The target is the C2 domain of mouse double C2-like domain-containing protein gamma.

Target sequence: ERGRILLSLCYSSERGGLLVGVLRCVHLAPMDANGYSDPFVRLFLHPSSGKKSKYKTSVRRKTLNPEFNEEFFYAGHREELAQKALLVSVWDYDLGTADDFIGGVQLSGRASGERLRHWRECLGHCDHRLELWH

Starting antibody Fv, numbered sequentially along each chain: VH: EVQLVQSGAEVKKPGSSVKVSCKASGGLARNSQLSWVRQAPGQGLEWMGGIILIFILINYAQKFQGRVTITADESTSTAYMELSSLRSEDTAVYYCARFPLPKGDEPSVSWGQGTLVTVSS VL: NFMLTQPHSVSESPGKTVTISCTRSSGSIISDRVYWYQQRPGSAPTTVIYRNNKRPSGVPDRFSGSIDSSSNSASLTISGLKTEDEADYYCQSYDFDDNIIVFGGGTKLTVL

Co-folded model of the target and the binder:
């Protein structure tokens, strides 16, 4: 079974930017010897243009099915943001050493399938929240 | 173990372009960055750019932005690097290298054998 | 993005121990794994240390790697030096946030 992540996207006309919700993951690959991971998610809106482009969720301990329910904001005009790509990566936290990569996805106008549809639908309309698994 | 096999040495005139190929015997791995690294005579390793296949993301070192183009063809398991507007400072050995994403116990980096590009009048 | 700084050269006698440093200019050295490559003249680099302190199959256990967060540096240590260890050594890290590969400037090891 493939690991999956549930993401929420919404361009907020009131706030003038893209709201990205990292809701939860399921079926993550175990990274610890005891069959668990300590997952967290990194977001990177590429390319960086001098604005805040990177976020991390909090770490969820000892789970392959973390629930984050955290929301992040990327300020900017809809057309400008639509030309960017949202890189979403899931990592296993390890105190005192570098984290291990679990998996990732790109949402952008250059993507395909559900990744393209999610990006295009949410940046094509104001205030149109869409939650999709990836 | 993946082998990276590069195209042969080239001699080029200033102002021309060179395109080096890099074929991966086990395919282009999606959980890796395939990068190009050059080394001028007597100098260190210089990263030029790379492609991360899982993200379809191409990054170039600032020094080479505008002169280098990196492409990949998954159907032939071959990556390409093209460097334009060549000058004598571009004389170097050009390596392709596969840097695995850090997934725990991933293997070491795979290096191609290198391609000597000589730029001379 | 960050830079990795190595000494230009180091030398030591056969049988002795040498340590080659690799200092990261910004962000923490523990954030991204450090790799070490040996390069003999005319050859492609080969990996002697990956993931900070792991040795690939075939690399002698006299090669070791370490990380020191207080000095924000990595080190390659070679004990029981042999004349065959004379080579250039490079550290490398992956800056995943910017998706770039960062090399140190390289260190020439001379075994006297």
């Amino acid at each position: 079974e493939r690991g999956r992540i549930l993401l929420s996207l919404c361009y907020s006309s009131e706030r003038g930017g893209l709201l990205v919700g990292v809701l939860r993951c399921v079926h993550l690959a175990p990274m610890d010897a005891n069959g668990y991971s300590d997952p967290f998610v990194r977001l990177f809106l590429h390319p960086s243009s001098g604005k805040k482009s990177k976020y991390k969720t909090s770490v969820r301990r000892k789970t392959l099915n973390p629930e984050f329910n955290e929301e992040f904001f990327y300020a900017g005009h809809r057309e400008e943001l639509a030309q960017k790509a949202l890189l979403v990566s899931v990592w296993d936290y390890d105190l005192g050493t570098a984290d291990d990569f679990i998996g990732g996805v790109q949402l952008s106008g250059r993507a395909s399938g559900e990744r393209l549809r999610h990006w295009r639908e949410c940046l094509g309309h104001c205030d149109h929240r869409l939650e999709l698994w990836h | 173990e993946v082998q990276l096999v590069q195209s042969g040495a080239e001699v080029k005139k200033p102002g021309s372009s060179v395109k080096v190929s890099c074929k991966a015997s086990g395919g282009l791995a999606r959980n890796s960055q395939l990068s190009w690294v050059r080394q001028a005579p007597g100098q260190g390793l210089e990263w030029m750019g790379g492609i991360i296949l899982i993200f379809i993301l191409i990054n170039y070192a600032q020094k080479f932005q505008g002169r280098v183009t990196i492409t990949a063809d998954e159907s032939t398991s071959t990556a390409y690097m093209e460097l334009s507007s060549l000058r004598s400072e571009d004389t170097a050995v050009y390596y392709c290298a596969r840097f695995p994403l850090p997934k725990g116990d991933e293997p070491s980096v795979s290096w191609g054998q290198g391609t000597l590009v000589t730029v001379s009048s | 993005n960050f830079m990795l700084t190595q000494p230009h050269s180091v030398s030591e006698s056969p049988g002795k121990t040498v340590t080659i440093s690799c200092t990261r200019s910004s962000g923490s050295i523990i954030s991204d794994r450090v790799y070490w490559y040996q390069q003999r003249p005319g050859s492609a680099p080969t990996t002697v240390i990956y993931r900070n302190n792991k040795r690939p199959s075939g690399v002698p256990d006299r090669f070791s790697g370490s990380i020191d967060s207080s000095s924000n540096s990595a080190s390659l240590t070679i004990s029981g030096l042999k004349t065959e260890d004379e080579a250039d050594y490079y550290c490398q890290s992956y800056d995943f946030d910017d998706n770039i590969i960062v090399f140190g400037g390289g260190t020439k090891l001379t075994v006297l």

All structures and outcomes here are computed predictions, with no lab measurement behind them.

## Variant 1

If we introduce heavy-chain Phe55→Ile and Gly104→Asp, predicted binding is far looser. In the parent sequence, Phe55 of CDR-H2 rests on target Leu87, Gly104 and Val105, with a backbone hydrogen bond to Gln106. Heavy-chain Gly104, in CDR-H3, only grazes target Asp100. The variant has no reliable pose, so lost ring packing and repulsion between aspartates are only possible explanations. Neither change is kept.

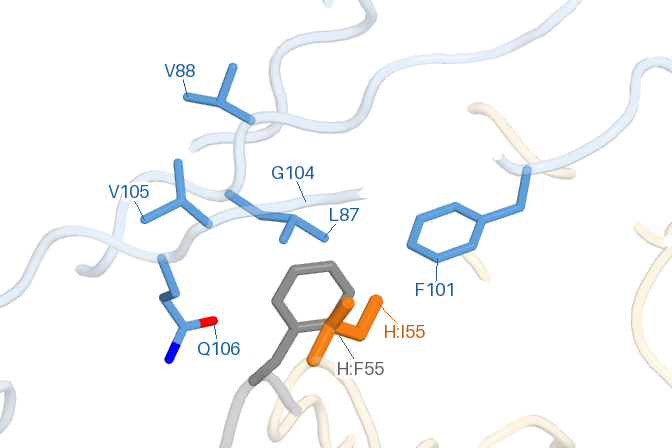
Heavy-chain Phe55→Ile, old side chain gray and new orange, with target residues including Leu87, Gly104 and Val105 in blue. Dashes in these pictures mark polar contacts in a single prediction; some don't hold up in repeat predictions, and the text doesn't count them.

## Variant 2

The binder bearing heavy-chain Phe55→Tyr is predicted to engage the target far less tightly than the parent sequence does. Adding just a hydroxyl leaves the binding pose uncertain, which suggests that the patch around target Leu87 cannot accommodate the extra bulk or polarity. Phe55 stays.

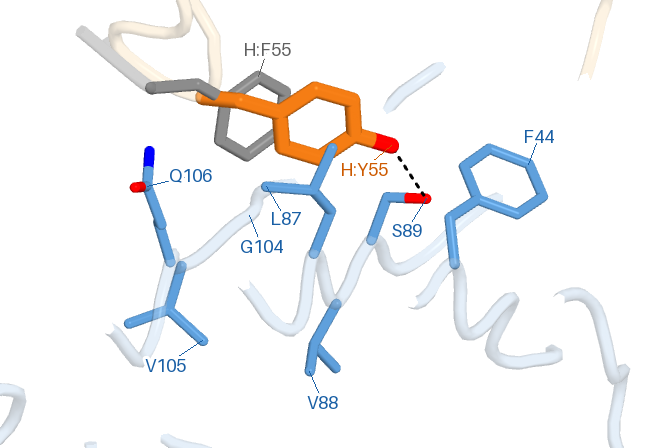
Heavy-chain Phe55→Tyr beside target Phe44, Leu87 and Val105.

## Variant 3

Together, heavy-chain Phe55→His and Gly104→Arg greatly destabilize the modelled complex and are dropped. No dependable pose emerges. Histidine may be too polar to replace phenylalanine against target Leu87 and Val105, but the arginine could also contribute.

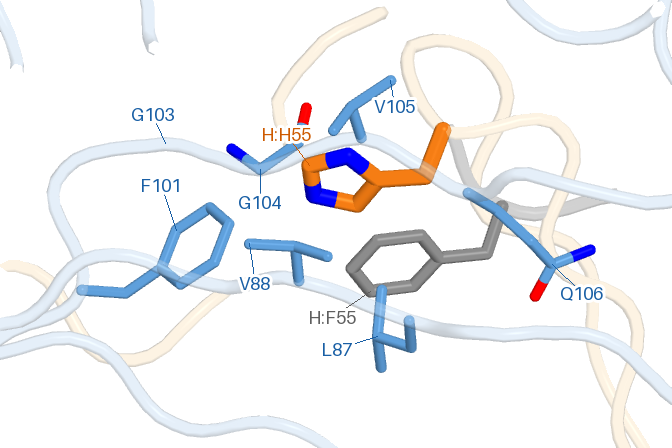
Heavy-chain Phe55→His beside target Leu87, Gly104 and Val105.

## Variant 4

With heavy-chain Lys103→Phe, the binder likely ranks far below the parent sequence. This CDR-H3 lysine only brushes target Met31, Asp100 and Phe101, and the variant cannot be placed reliably. Such light contacts do not explain so large a loss. Lys103 stays.

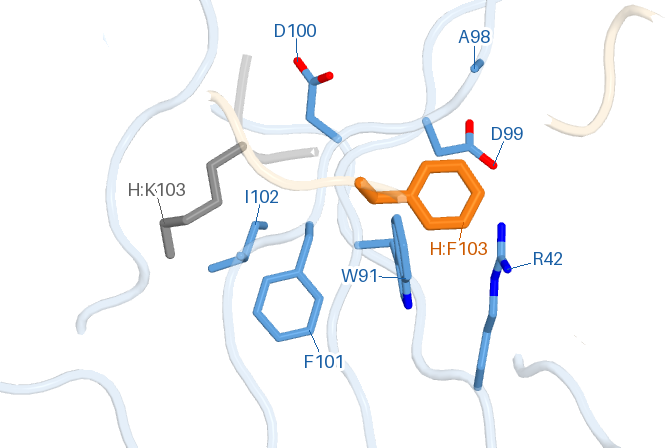
Heavy-chain Lys103→Phe, overlaid on the parent pose, with target Trp91, Asp100 and Phe101.

## Variant 5

If we introduce heavy-chain Lys103→Met, we can expect far looser binding, and the change is discarded. Methionine is long and flexible like lysine but uncharged, so attraction to target Asp100 may matter. There is no trustworthy pose to confirm this.

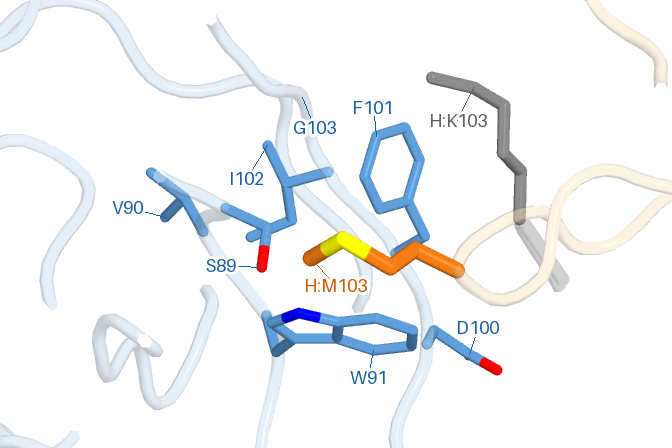
Heavy-chain Lys103→Met, overlaid on the parent pose, with target Trp91, Asp100 and Phe101.

## Variant 6

The binder bearing heavy-chain Pro102→Ile and light-chain Phe96→Ile is predicted to hold the target far less tightly than the parent sequence does. Pro102 (CDR-H3) and Phe96 (CDR-L3) both lie against target Trp91, and Pro102 forms a backbone-to-backbone hydrogen bond with target Phe101. Proline may hold the loop in shape for that bond, but with paired changes and an unresolved pose, the cause remains open. Neither is kept.

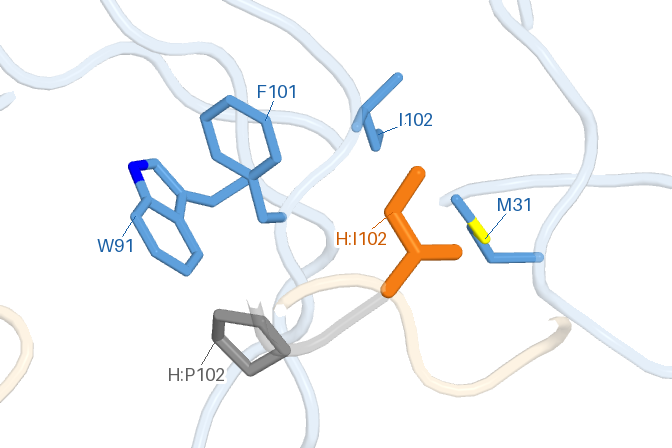
Heavy-chain Pro102→Ile beside target Trp91 and Phe101.

## Variant 7

Heavy-chain Lys103→His strongly destabilizes the modelled complex, leaving no credible pose, and is dropped. Histidine is polar but mostly neutral. Like phenylalanine and methionine, it may fall short because it lacks lysine's positive charge near target Asp100.

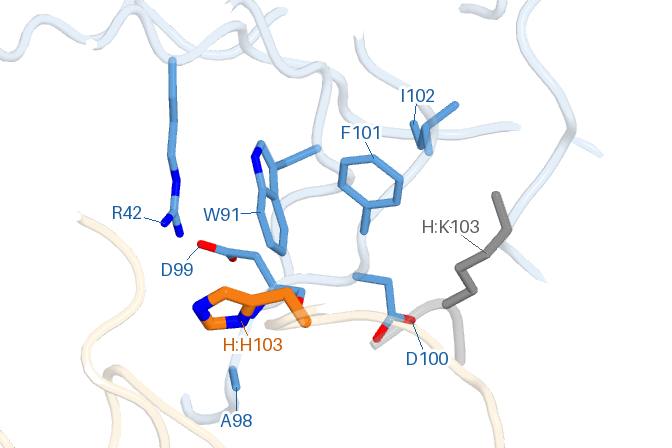
Heavy-chain Lys103→His, overlaid on the parent pose, with target Trp91, Asp100 and Phe101.

## Variant 8

With heavy-chain Asn31→Tyr and light-chain Phe96→Thr, the binder likely ranks above the parent sequence. In CDR-H1, Asn31 hardly reaches target Phe101, whereas the larger tyrosine packs against it. Thr96 retains contact with target Trp91 and adds backbone and side-chain hydrogen bonding to target Arg42. Heavy-chain Phe55 and Leu57 also gain packing on target Ser89 and Leu87, respectively. Either change could drive the gain, and both enter the parent sequence.

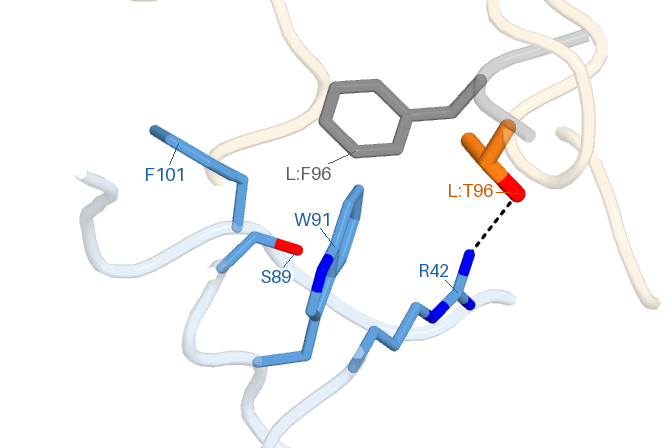
Light-chain Phe96→Thr beside target Arg42 and Trp91.

## Variant 9

If we introduce light-chain Ile30→Arg, predicted binding holds about steady. This CDR-L1 position keeps its packing on target Gly96 and its backbone hydrogen bond with Ala98, so these contacts seem not to require isoleucine. Arginine adds a hydrogen bond to the Gly96 backbone, while heavy-chain Phe55 loses contact with target Ser89. Ile30 stays.

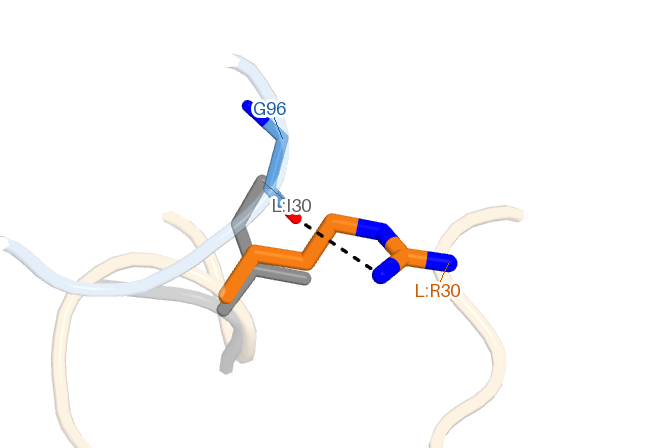
Light-chain Ile30→Arg beside target Gly96.

## Variant 10

The binder bearing heavy-chain Leu57→Val and light-chain Arg33→Tyr is expected to engage the target less tightly than the parent sequence does. Val57 in CDR-H2 still meets target His46 and Leu87. Tyr33 in CDR-L1 packs against target Ala98 and Asp100 and hydrogen-bonds to the latter, but arginine's salt bridge to Asp100 and bond to the Ala98 backbone disappear.

The lost charge pairing is a plausible cause, though it is not isolated. Packing also shifts elsewhere, with light-chain Thr96 leaving target Trp91. Neither change is kept.

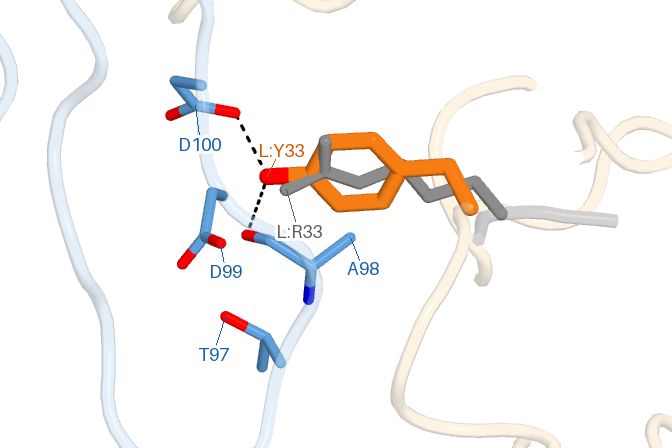
Light-chain Arg33→Tyr beside target Ala98, Asp99 and Asp100.

## Variant 11

Heavy-chain Ile56→Glu stabilizes the modelled complex and joins the parent sequence. Old and new residues at this CDR-H2 position only skim target Gln106, so the contacts do not explain the gain. Glutamate may simply suit the edge of the interface better than a hydrophobic side chain.

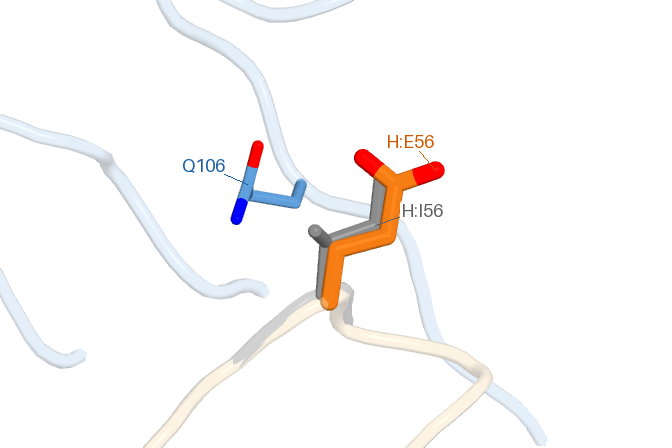
Heavy-chain Ile56→Glu beside target Gln106.

## Variant 12

With heavy-chain Gly104→Asn and light-chain Ser31→Thr, the binder likely ranks alongside the parent sequence. Where glycine grazes target Asp100, asparagine packs against target Met31. Thr31 in CDR-L1, like serine, scarcely meets target Ala98. Heavy-chain Ile54 gains packing on target Gly104, and light-chain Asp97 a salt bridge to target Lys54. The added contacts bring no clear benefit, and neither change is kept.

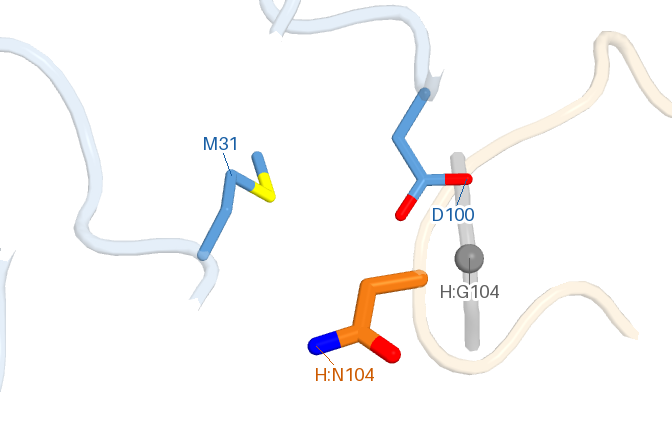
Heavy-chain Gly104→Asn beside target Met31 and Asp100.

## Variant 13

If we introduce heavy-chain Phe55→Ile and light-chain Asp97→Tyr, computed binding is far looser. Ile55 still touches target Leu87 and Gly104 but loses Ser89, Phe101, Val105 and the backbone bond to Gln106. In CDR-L3, Asp97's salt bridge to target Arg42 and backbone bond to Lys54 give way to tyrosine packing on both.

Other contacts slip too, including heavy-chain Lys103 on target Phe101. A new salt bridge from heavy-chain Glu56 to target Arg115 apparently cannot compensate. Both changes may contribute, and both are dropped.

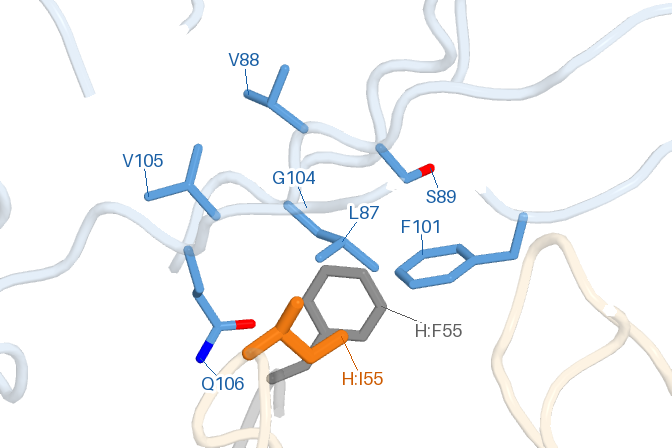
Heavy-chain Phe55→Ile beside target Leu87, Ser89, Phe101 and Gly104.

## Variant 14

The binder bearing light-chain Asn99→Tyr is predicted to engage the target more tightly than the parent sequence does. Asn99 in CDR-L3 makes no lasting contact, while tyrosine reaches target Phe44 and Leu87, probably covering more hydrophobic surface. Heavy-chain Phe55 also gains packing on target Gln106, and heavy-chain Glu56 forms a salt bridge with target Arg115. The change is kept.

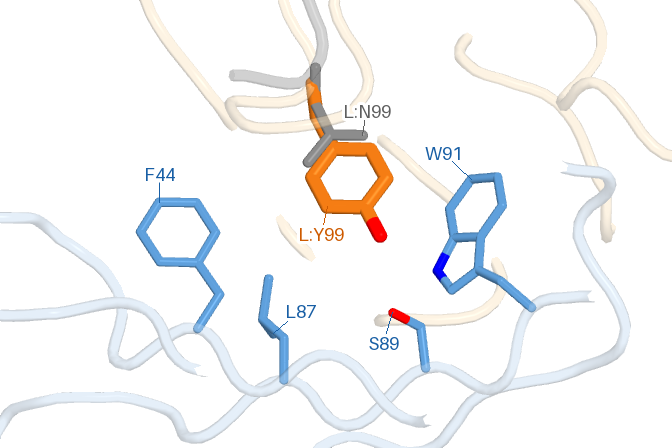
Light-chain Asn99→Tyr beside target Phe44 and Leu87.

## Final design

Variant 14 is the best overall, with predicted binding far better than at the start. It carries heavy-chain Asn31→Tyr and Ile56→Glu, and light-chain Phe96→Thr and Asn99→Tyr.

Final sequence: VH: EVQLVQSGAEVKKPGSSVKVSCKASGGLARYSQLSWVRQAPGQGLEWMGGIILIFELINYAQKFQGRVTITADESTSTAYMELSSLRSEDTAVYYCARFPLPKGDEPSVSWGQGTLVTVSS VL: NFMLTQPHSVSESPGKTVTISCTRSSGSIISDRVYWYQQRPGSAPTTVIYRNNKRPSGVPDRFSGSIDSSSNSASLTISGLKTEDEADYYCQSYDTDDYIIVFGGGTKLTVL

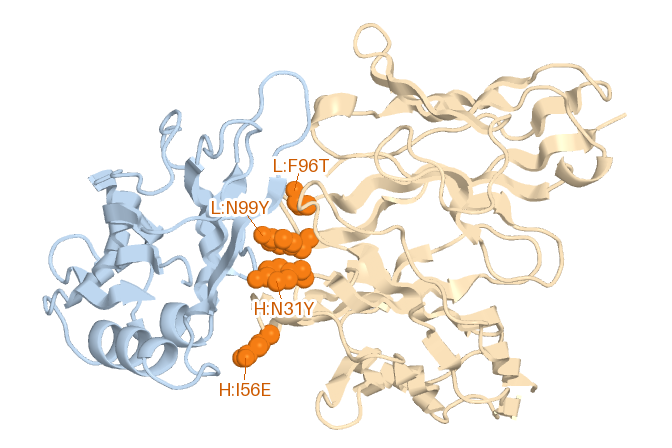
The final complex, target pale blue and binder pale orange, with side chains that differ from the start as orange spheres.

## What this target wants

The predictions favor aromatic and hydrophobic cover over the target strands bearing Phe44, Leu87, Trp91 and Phe101. Heavy-chain Phe55 is central, supported by heavy-chain Tyr31, Ile54, Leu57, Leu101 and Pro102, and light-chain Tyr99.

Around that patch, they favor complementary polar groups. Light-chain Arg33 pairs with target Asp100, light-chain Thr96 and Asp97 with Arg42, light-chain Asp98 with Lys54, and heavy-chain Glu56 with Arg115.

They argue against replacing heavy-chain Phe55, even with tyrosine, or exchanging heavy-chain Lys103 for a neutral residue. Evidence from paired changes also suggests keeping heavy-chain Pro102 and the charges on light-chain Arg33 and Asp97.